# Nanobody substitutions at an acylphosphatase interface

The target was acylphosphatase from Neoptera.

Target sequence: MPKECSNAKLVVLEKESPTHSDEQSENTATMASREIIHVEFEVYGKVQGVFFRKNTVDQASKLKLKGWCMNTPSGTVKGAMEGDAASIREMKHWLANVGSKMSRIDKAEFRNEKSISTFTFPNFSVRH

Starting nanobody (numbered sequentially along the chain, as is the target): QVQLVESGGGLVQAGGSLRLSCAASGNLFRLYSMGWYRQTPGSQRELVATIYAYRNKFAGNTNYVDSVKGRFTISGDNAKNTVYLQMSSLKPEDTAVYYCNLKSFDLRSDESYNYWGQGTQVTVSS

This is the structural model for those sequences.
Amino acid sequence: MPKECSNAKLVVLEKESPTHSDEQSENTATMASREIIHVEFEVYGKVQGVFFRKNTVDQASKLKLKGWCMNTPSGTVKGAMEGDAASIREMKHWLANVGSKMSRIDKAEFRNEKSISTFTFPNFSVRH
Amino acid sequence: QVQLVESGGGLVQAGGSLRLSCAASGNLFRLYSMGWYRQTPGSQRELVATIYAYRNKFAGNTNYVDSVKGRFTISGDNAKNTVYLQMSSLKPEDTAVYYCNLKSFDLRSDESYNYWGQGTQVTVSS
């Protein structure tokens, strides 16, 4: 069953149930027990020609997310992102509600959310 | 733990303008929205306008209810953590108590928290 957020711009179509560790952040975070969330996204609106992809890369890098984004022929920006659950939640809200300064975001869709054991991308980059 | 201080309401003739302000203070998460709701007696609160703030900056991305598009503008002052609702071309149907709202997002727990101002009366005479 699809889950829906209370935020009208943020649409969750399918989500596997990630399990967050009860472990707290420390000076040296325990890497072996961290859950990695993979999710794919598509952002609708005036999101091309407004530095949206550049700002997405910059924001994802700040959040230590890995993945990619690209412009589509239909005028959207799509991609994938991987990282800890808190960073993924923050990035979802950023994609849906913040974006680049000159963008107009009509909605952001998220799909194929799942927990994975290892990163599948080496960094966060624009894909052409 | 979050306090909202509203000001700027009052009585104005139809066609006139008012500016509401709402200053936020207290412990805020890095992602929150601020906005305005309005309510008439016997009705539920209605969203008027919202703006998101991220890492102490208000975003340019704003939302409005259709009935105020083109007449009302929401904006933020980053230094004062204050939002403004500039209301122009006011109509008698805009008469209501206007409430500042702040919705704060705890991204670690996936919880959100709503905070409300005391409300300020806006009355538009015909």

All structures and effects on binding described here were computed, not measured.

## 1. Leu31 to Asp, Tyr52 to Thr and Tyr54 to Phe

In the starting binder, Leu31 in CDR1 packed against target His93, and Tyr52 in CDR2 against target Asn97. Tyr54, also in CDR2, hydrogen-bonded to target Gln59 and Glu90 and lay against both, as well as Trp94 and Val98.

The variant underperformed the starting design in silico by a wide margin and gave no reliable pose. Phenylalanine lacks tyrosine's hydrogen-bonding hydroxyl, threonine offers less packing surface, and aspartate brought negative charge near target Glu90. Any of these could have contributed.

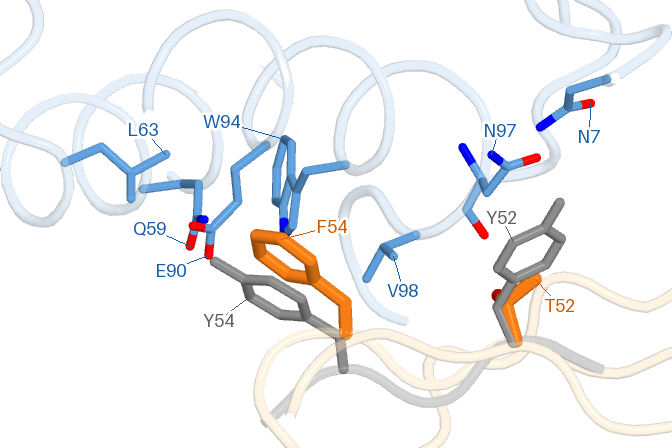
Overlay of binder Tyr54 to Phe and Tyr52 to Thr near target Gln59, Glu90, Trp94 and Asn97, with old side chains in gray, new ones in orange and target residues in blue. These views use one predicted model apiece and draw its polar contacts as dashes; the discussion ignores those that don't recur across predictions.

## 2. Tyr54 to Arg and Asp110 to Gln

Binder Tyr54 combined polar bonds with ring packing, while Asp110 in CDR3 rested against target Arg89. The modelled interaction became much weaker, and the binder could not be placed with confidence. Arginine could in principle pair with target Glu90, but it may be a poor substitute for an aromatic ring beside Trp94 and Val98. The effect of Gln110 could not be separated.

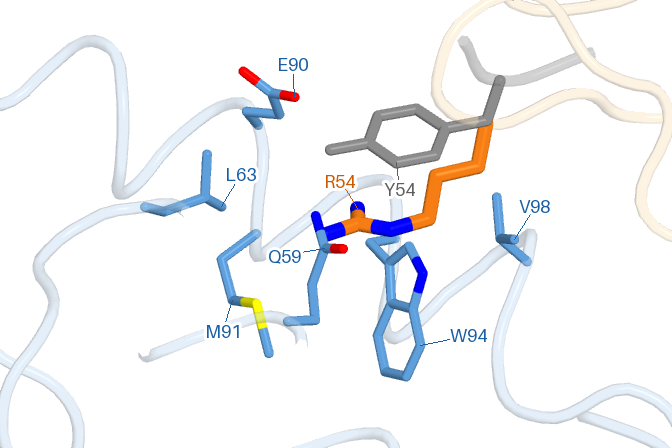
Overlay of binder Tyr54 to Arg among target Gln59, Glu90, Trp94 and Val98.

## 3. Tyr52 to Asn, Tyr54 to Ser and Arg55 to His

All of these positions lay in CDR2. Besides the tyrosines' contacts around target Asn97 and Trp94, binder Arg55 formed a salt bridge with target Glu90.

The calculation strongly disfavored this combination and found no dependable binding arrangement. Small polar side chains probably could not cover the surface that the tyrosines had, and histidine, being shorter and mostly neutral, seldom replaces arginine in a salt bridge.

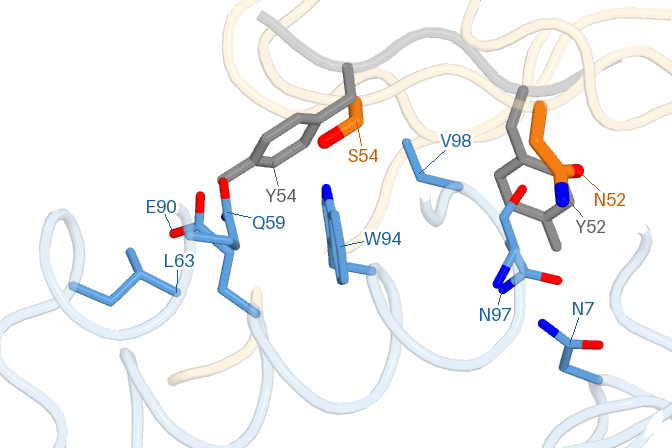
Overlay of binder Tyr54 to Ser and Tyr52 to Asn near target Gln59, Glu90, Trp94 and Asn97.

## 4. Leu31 to Ile and Tyr52 to Phe

Binder Leu31 had touched target His93, and binder Tyr52 had touched target Asn97. This variant came out far ahead in the prediction and became the best design so far.

In a shifted pose, Ile31 packed against target Glu90 as well as His93, and Phe52 spanned His93, Asn97 and Val98. Binder Asp110 gained a salt bridge with target Arg89. Binder Tyr54 lost its packing on target Gln59, and framework Asn63 its hydrogen bond to target Lys9. A rebranched aliphatic chain and a ring without a hydroxyl may have seated more closely on the target helix, although neither substitution was tested alone.

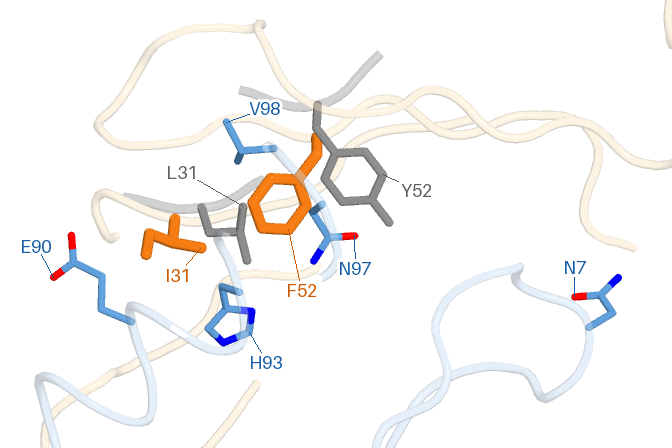
Binder Tyr52 to Phe and Leu31 to Ile beside target Glu90, His93, Asn97 and Val98.

## 5. Ala59 to Phe and Asp110 to Ser

In the best design so far, Ala59 in CDR2 only grazed target Val98, and Asp110 was paired with target Arg89. The substitutions were predicted to destabilize the complex severely, leaving no trustworthy pose. A bulky ring may not have fitted where alanine sat. Serine also gave up the charge pair, but the result did not show whether that mattered.

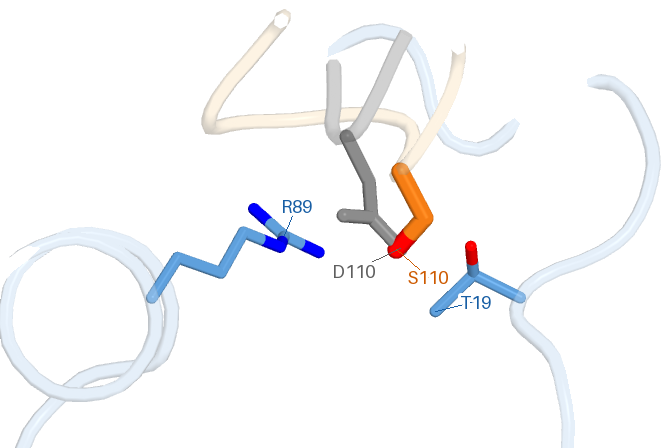
Overlay of binder Asp110 to Ser near target Arg89 and Thr19.

## 6. Arg30 to Tyr and Phe52 to Gln

Arg30 in the binder's CDR1 formed a salt bridge with target Glu90, and Phe52 covered target His93, Asn97 and Val98. The variant fell far behind in the prediction, and its placement was uncertain. It had lost both a positive charge beside Glu90 and a flat nonpolar surface against the helix, and either loss could explain the result.

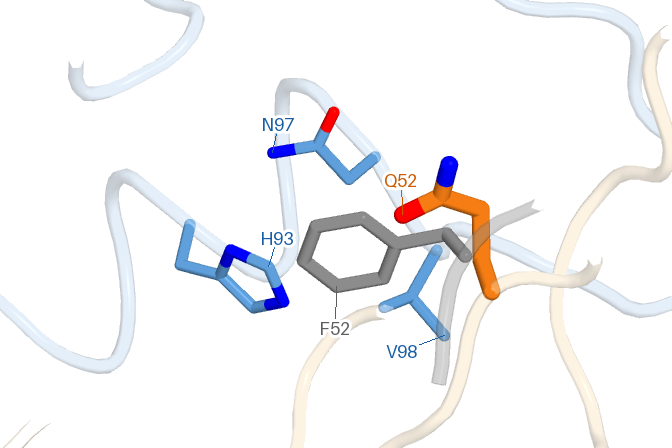
Binder Phe52 to Gln beside target His93, Asn97 and Val98.

## 7. Arg30 to His and Leu107 to Gly

Binder Arg30 supplied a salt bridge to target Glu90. Leu107 in CDR3 packed against target Arg89 and Glu90 and hydrogen-bonded to Arg89 through its backbone.

The modelled interaction weakened sharply, with no convincing pose. Histidine probably could not sustain the charge pair. Glycine can still make backbone hydrogen bonds, but it removed the packing side chain and may have loosened the loop.

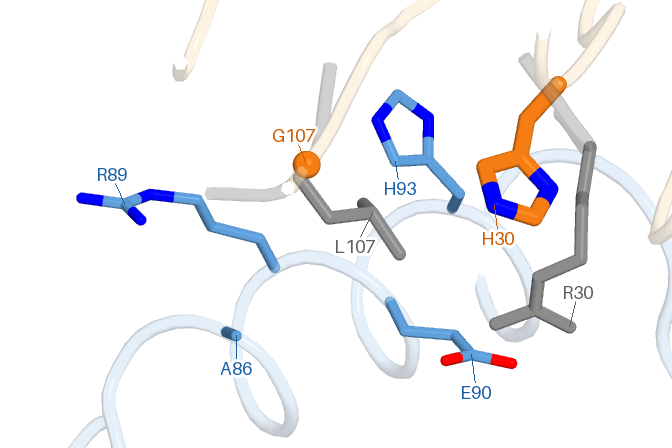
Overlay of binder Leu107 to Gly and Arg30 to His near target Ala86, Arg89, Glu90 and His93.

## 8. Phe52 to Tyr and Asp110 to Pro

This variant restored the starting residue at binder position 52, where phenylalanine lay across target His93, Asn97 and Val98, and replaced the aspartate paired with target Arg89. It greatly underperformed the best design so far in silico and yielded no reliable pose. Because the starting design had accommodated Tyr52, proline's restriction of the CDR3 backbone was a plausible cause, though the restored hydroxyl may also have contributed.

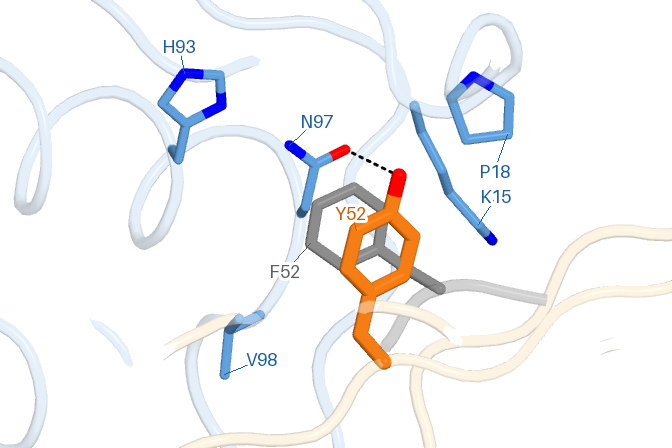
Binder Phe52 to Tyr beside target His93, Asn97 and Val98.

## 9. Phe52 to His, Leu107 to Glu and Asp110 to Leu

Binder Phe52 packed around target Asn97, while Leu107 and Asp110 both contacted target Arg89, with Leu107 also touching Glu90. The combination was heavily disfavored by the calculation, which did not settle on a pose. Glu107 put a carboxylate where leucine had lain against an acidic residue, so repulsion may have contributed. Histidine also made position 52 smaller and more polar, and the role of Leu110 was unresolved.

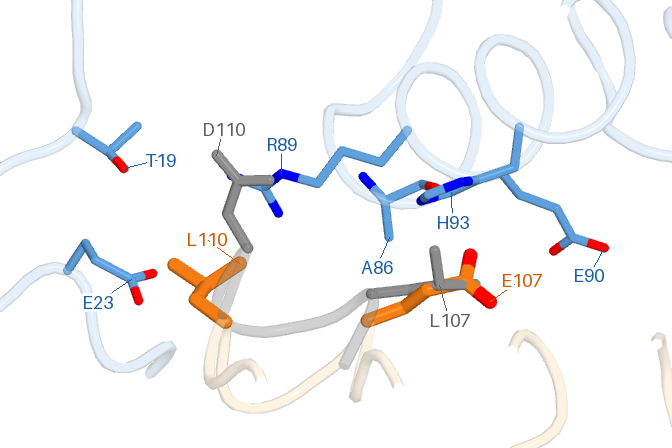
Overlay of binder Leu107 to Glu and Asp110 to Leu near target Ala86, Arg89, Glu90 and His93.

## 10. Lys103 to Glu and Phe105 to His

In the binder's CDR3, Lys103 had no persistent target contact, whereas Phe105 packed against target His93. A large destabilization of the complex was predicted, and no pose could be trusted. Histidine may have been a poorer packing partner for His93 than phenylalanine. The charge reversal at position 103 could also have disturbed the loop.

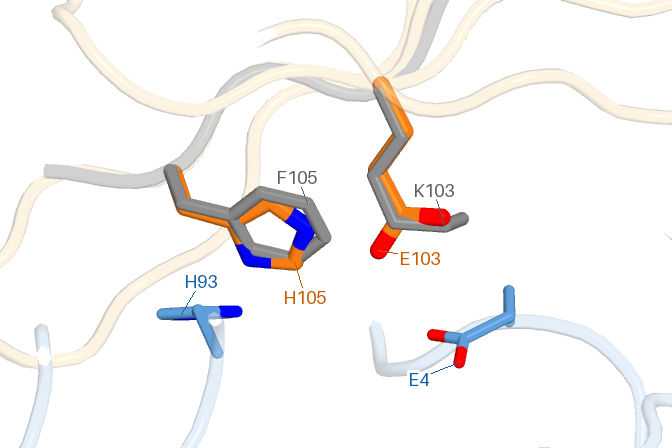
Overlay of binder Phe105 to His and Lys103 to Glu near target His93 and Glu4.

## 11. Phe105 to Trp and Leu107 to Ala

Binder Phe105 lay against target His93, and Leu107 against target Arg89 and Glu90. The variant finished far behind the best design so far in the prediction.

It adopted a different pose, in which Trp105 still packed on His93. Ala107 kept the backbone hydrogen bond to Arg89 and the contact with Glu90, but no longer packed on Arg89. The larger ring may have displaced the loop, or alanine may have been too small to support it. Retaining most of these contacts was not enough.

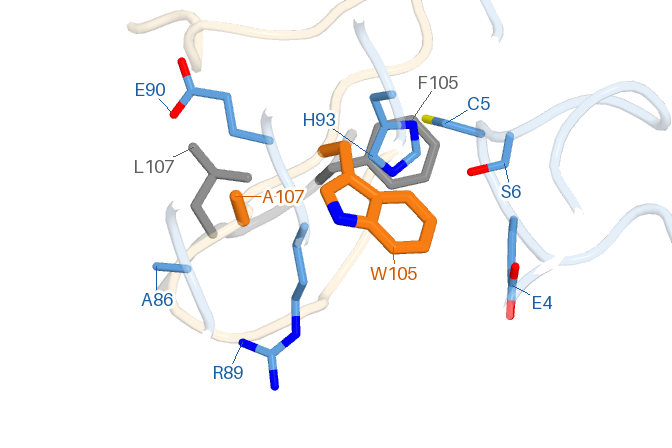
Binder Leu107 to Ala and Phe105 to Trp beside target Ala86, Arg89, Glu90 and His93.

## 12. Lys103 to Tyr and Phe105 to His

Binder Phe105, the partner of target His93, again became histidine, this time with an uncharged residue replacing Lys103, which had no steady contact. The modelled interaction was much weaker, and the binder's position was poorly defined. The resemblance to variant 10 pointed to His105, but both variants also removed Lys103, so a structural role for that lysine remained possible.

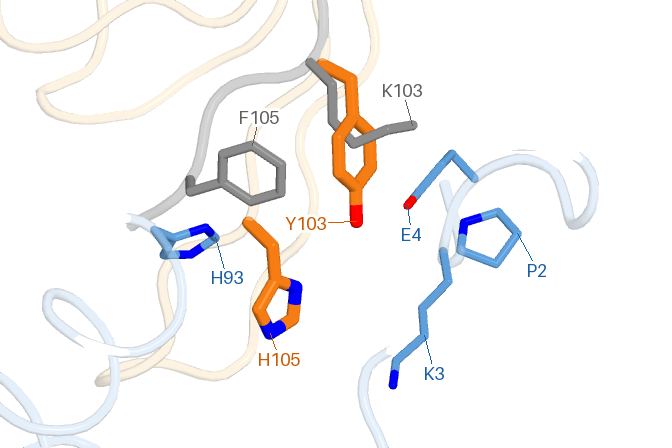
Overlay of binder Lys103 to Tyr and Phe105 to His near target Lys3, Glu4 and His93.

## 13. Tyr32 to Phe and Asp110 to Gly

Tyr32 in the binder's CDR1 made no lasting target contact, while Asp110 packed against target Arg89 and formed a salt bridge with it. The variant outperformed the best design so far in silico and replaced it.

The pose shifted, with Phe32 still lacking steady contacts and Gly110 only brushing target Glu16 and Arg89. The salt bridge was therefore dispensable in this setting, and its loss was a doubtful explanation for the earlier results at position 110. The contacts did not explain the gain. Glycine may have allowed a more comfortable CDR3 conformation, or Phe32 may have altered packing within the binder.

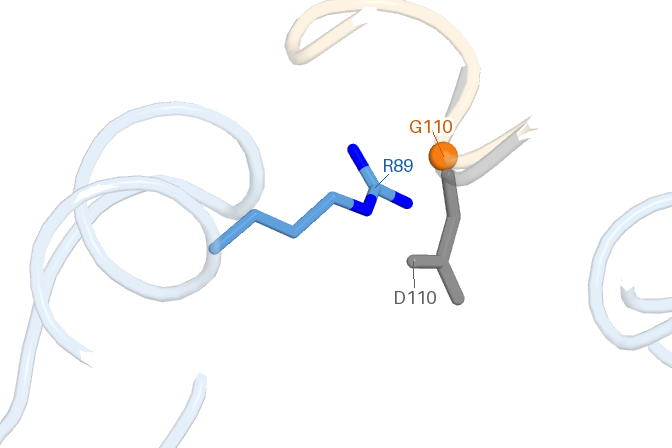
Overlay of binder Asp110 to Gly beside target Arg89.

## 14. Ile31 to Asn, Arg55 to His and Tyr115 to Leu

Binder Ile31 packed against target Glu90 and His93, and Arg55 formed a salt bridge with Glu90. Tyr115 in CDR3 made only glancing contact with target Lys9 and Leu10.

The calculation disfavored the variant by a large margin and gave no credible pose. As in variants 1 and 3, respectively, position 31 had become polar and position 55 had lost its arginine. Poorer packing and charge pairing around Glu90 were likely contributors, though an effect of Leu115 could not be excluded.

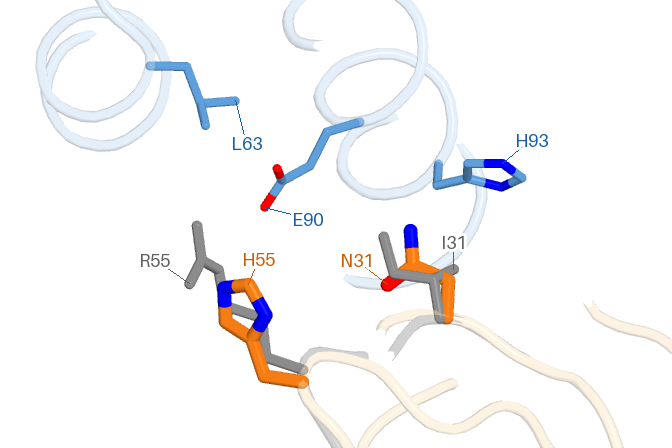
Overlay of binder Arg55 to His and Ile31 to Asn near target Leu63, Glu90 and His93.

## 15. Leu28 to Ile, Arg30 to Lys and Ala59 to Asn

Leu28 in the binder's CDR1 had no consistent target contact, Arg30 was paired with target Glu90, and Ala59 lightly touched target Val98. The modelled interaction became stronger, and the substitutions were retained.

Lys30 preserved the salt bridge, and Asn59 added a hydrogen bond to the backbone of target Asn97, while Ile28 made no steady contact. As the pose shifted, binder framework Asn61 gained a further hydrogen bond to Asn97, and Phe52 stopped packing on Val98. Keeping the positive charge while adding polar bonds around Asn97 plausibly explained the gain, but no substitution could be credited individually.

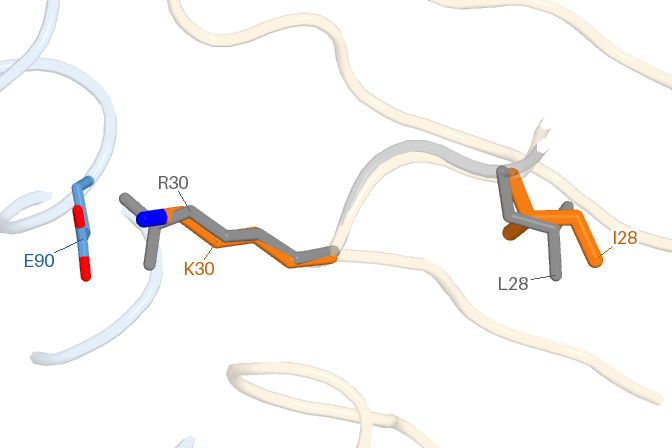
Overlay of binder Arg30 to Lys and Leu28 to Ile, with target Glu90.

## The best design and what the target favored

Variant 15 was the best design overall. It carried Ile28, Lys30, Ile31, Phe32, Phe52, Asn59 and Gly110, had a confidently modelled interface, and far outperformed the starting design in silico.

Final sequence: QVQLVESGGGLVQAGGSLRLSCAASGNIFKIFSMGWYRQTPGSQRELVATIFAYRNKFNGNTNYVDSVKGRFTISGDNAKNTVYLQMSSLKPEDTAVYYCNLKSFDLRSGESYNYWGQGTQVTVSS

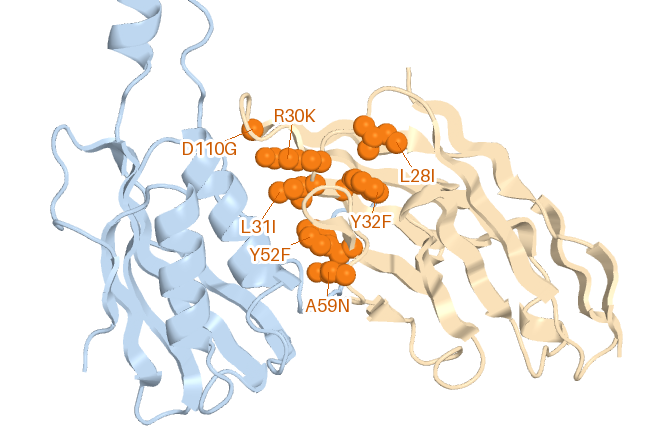
The final complex, with the target in pale blue, the binder in pale orange and side chains that differ from the start as orange spheres.

The predicted interface centered on the target's helical surface from Arg89 to Val98. Every variant combined substitutions, so preferences at single positions were inferred.

Around target Glu90, the predictions favored positive charges at binder positions 30 (lysine or arginine) and 55 (arginine). They also favored Tyr54, which hydrogen-bonded to target Gln59 and Glu90 and packed against Glu90, Trp94 and Val98. Nonpolar binder side chains suited the rest of the helix: Ile31 and Phe105 on target His93, Phe52 on Asn97, and Leu107 on Arg89 and Glu90. Binder Asn59 and Asn61 hydrogen-bonded to target Asn97, with Asn61 also reaching Lys9, and the backbones of binder Leu107 and Arg108 held target Arg89. Glycine was acceptable at binder position 110.

The predictions disfavored variants that replaced Tyr54, removed the positive charge at binder position 30 or 55, placed small or polar residues at 31, 52 or 107, or exchanged Phe105 for histidine or tryptophan. Overall, they favored keeping the charges around target Glu90 and the aromatic packing, with modest adjustments to shape and hydrogen bonding nearby.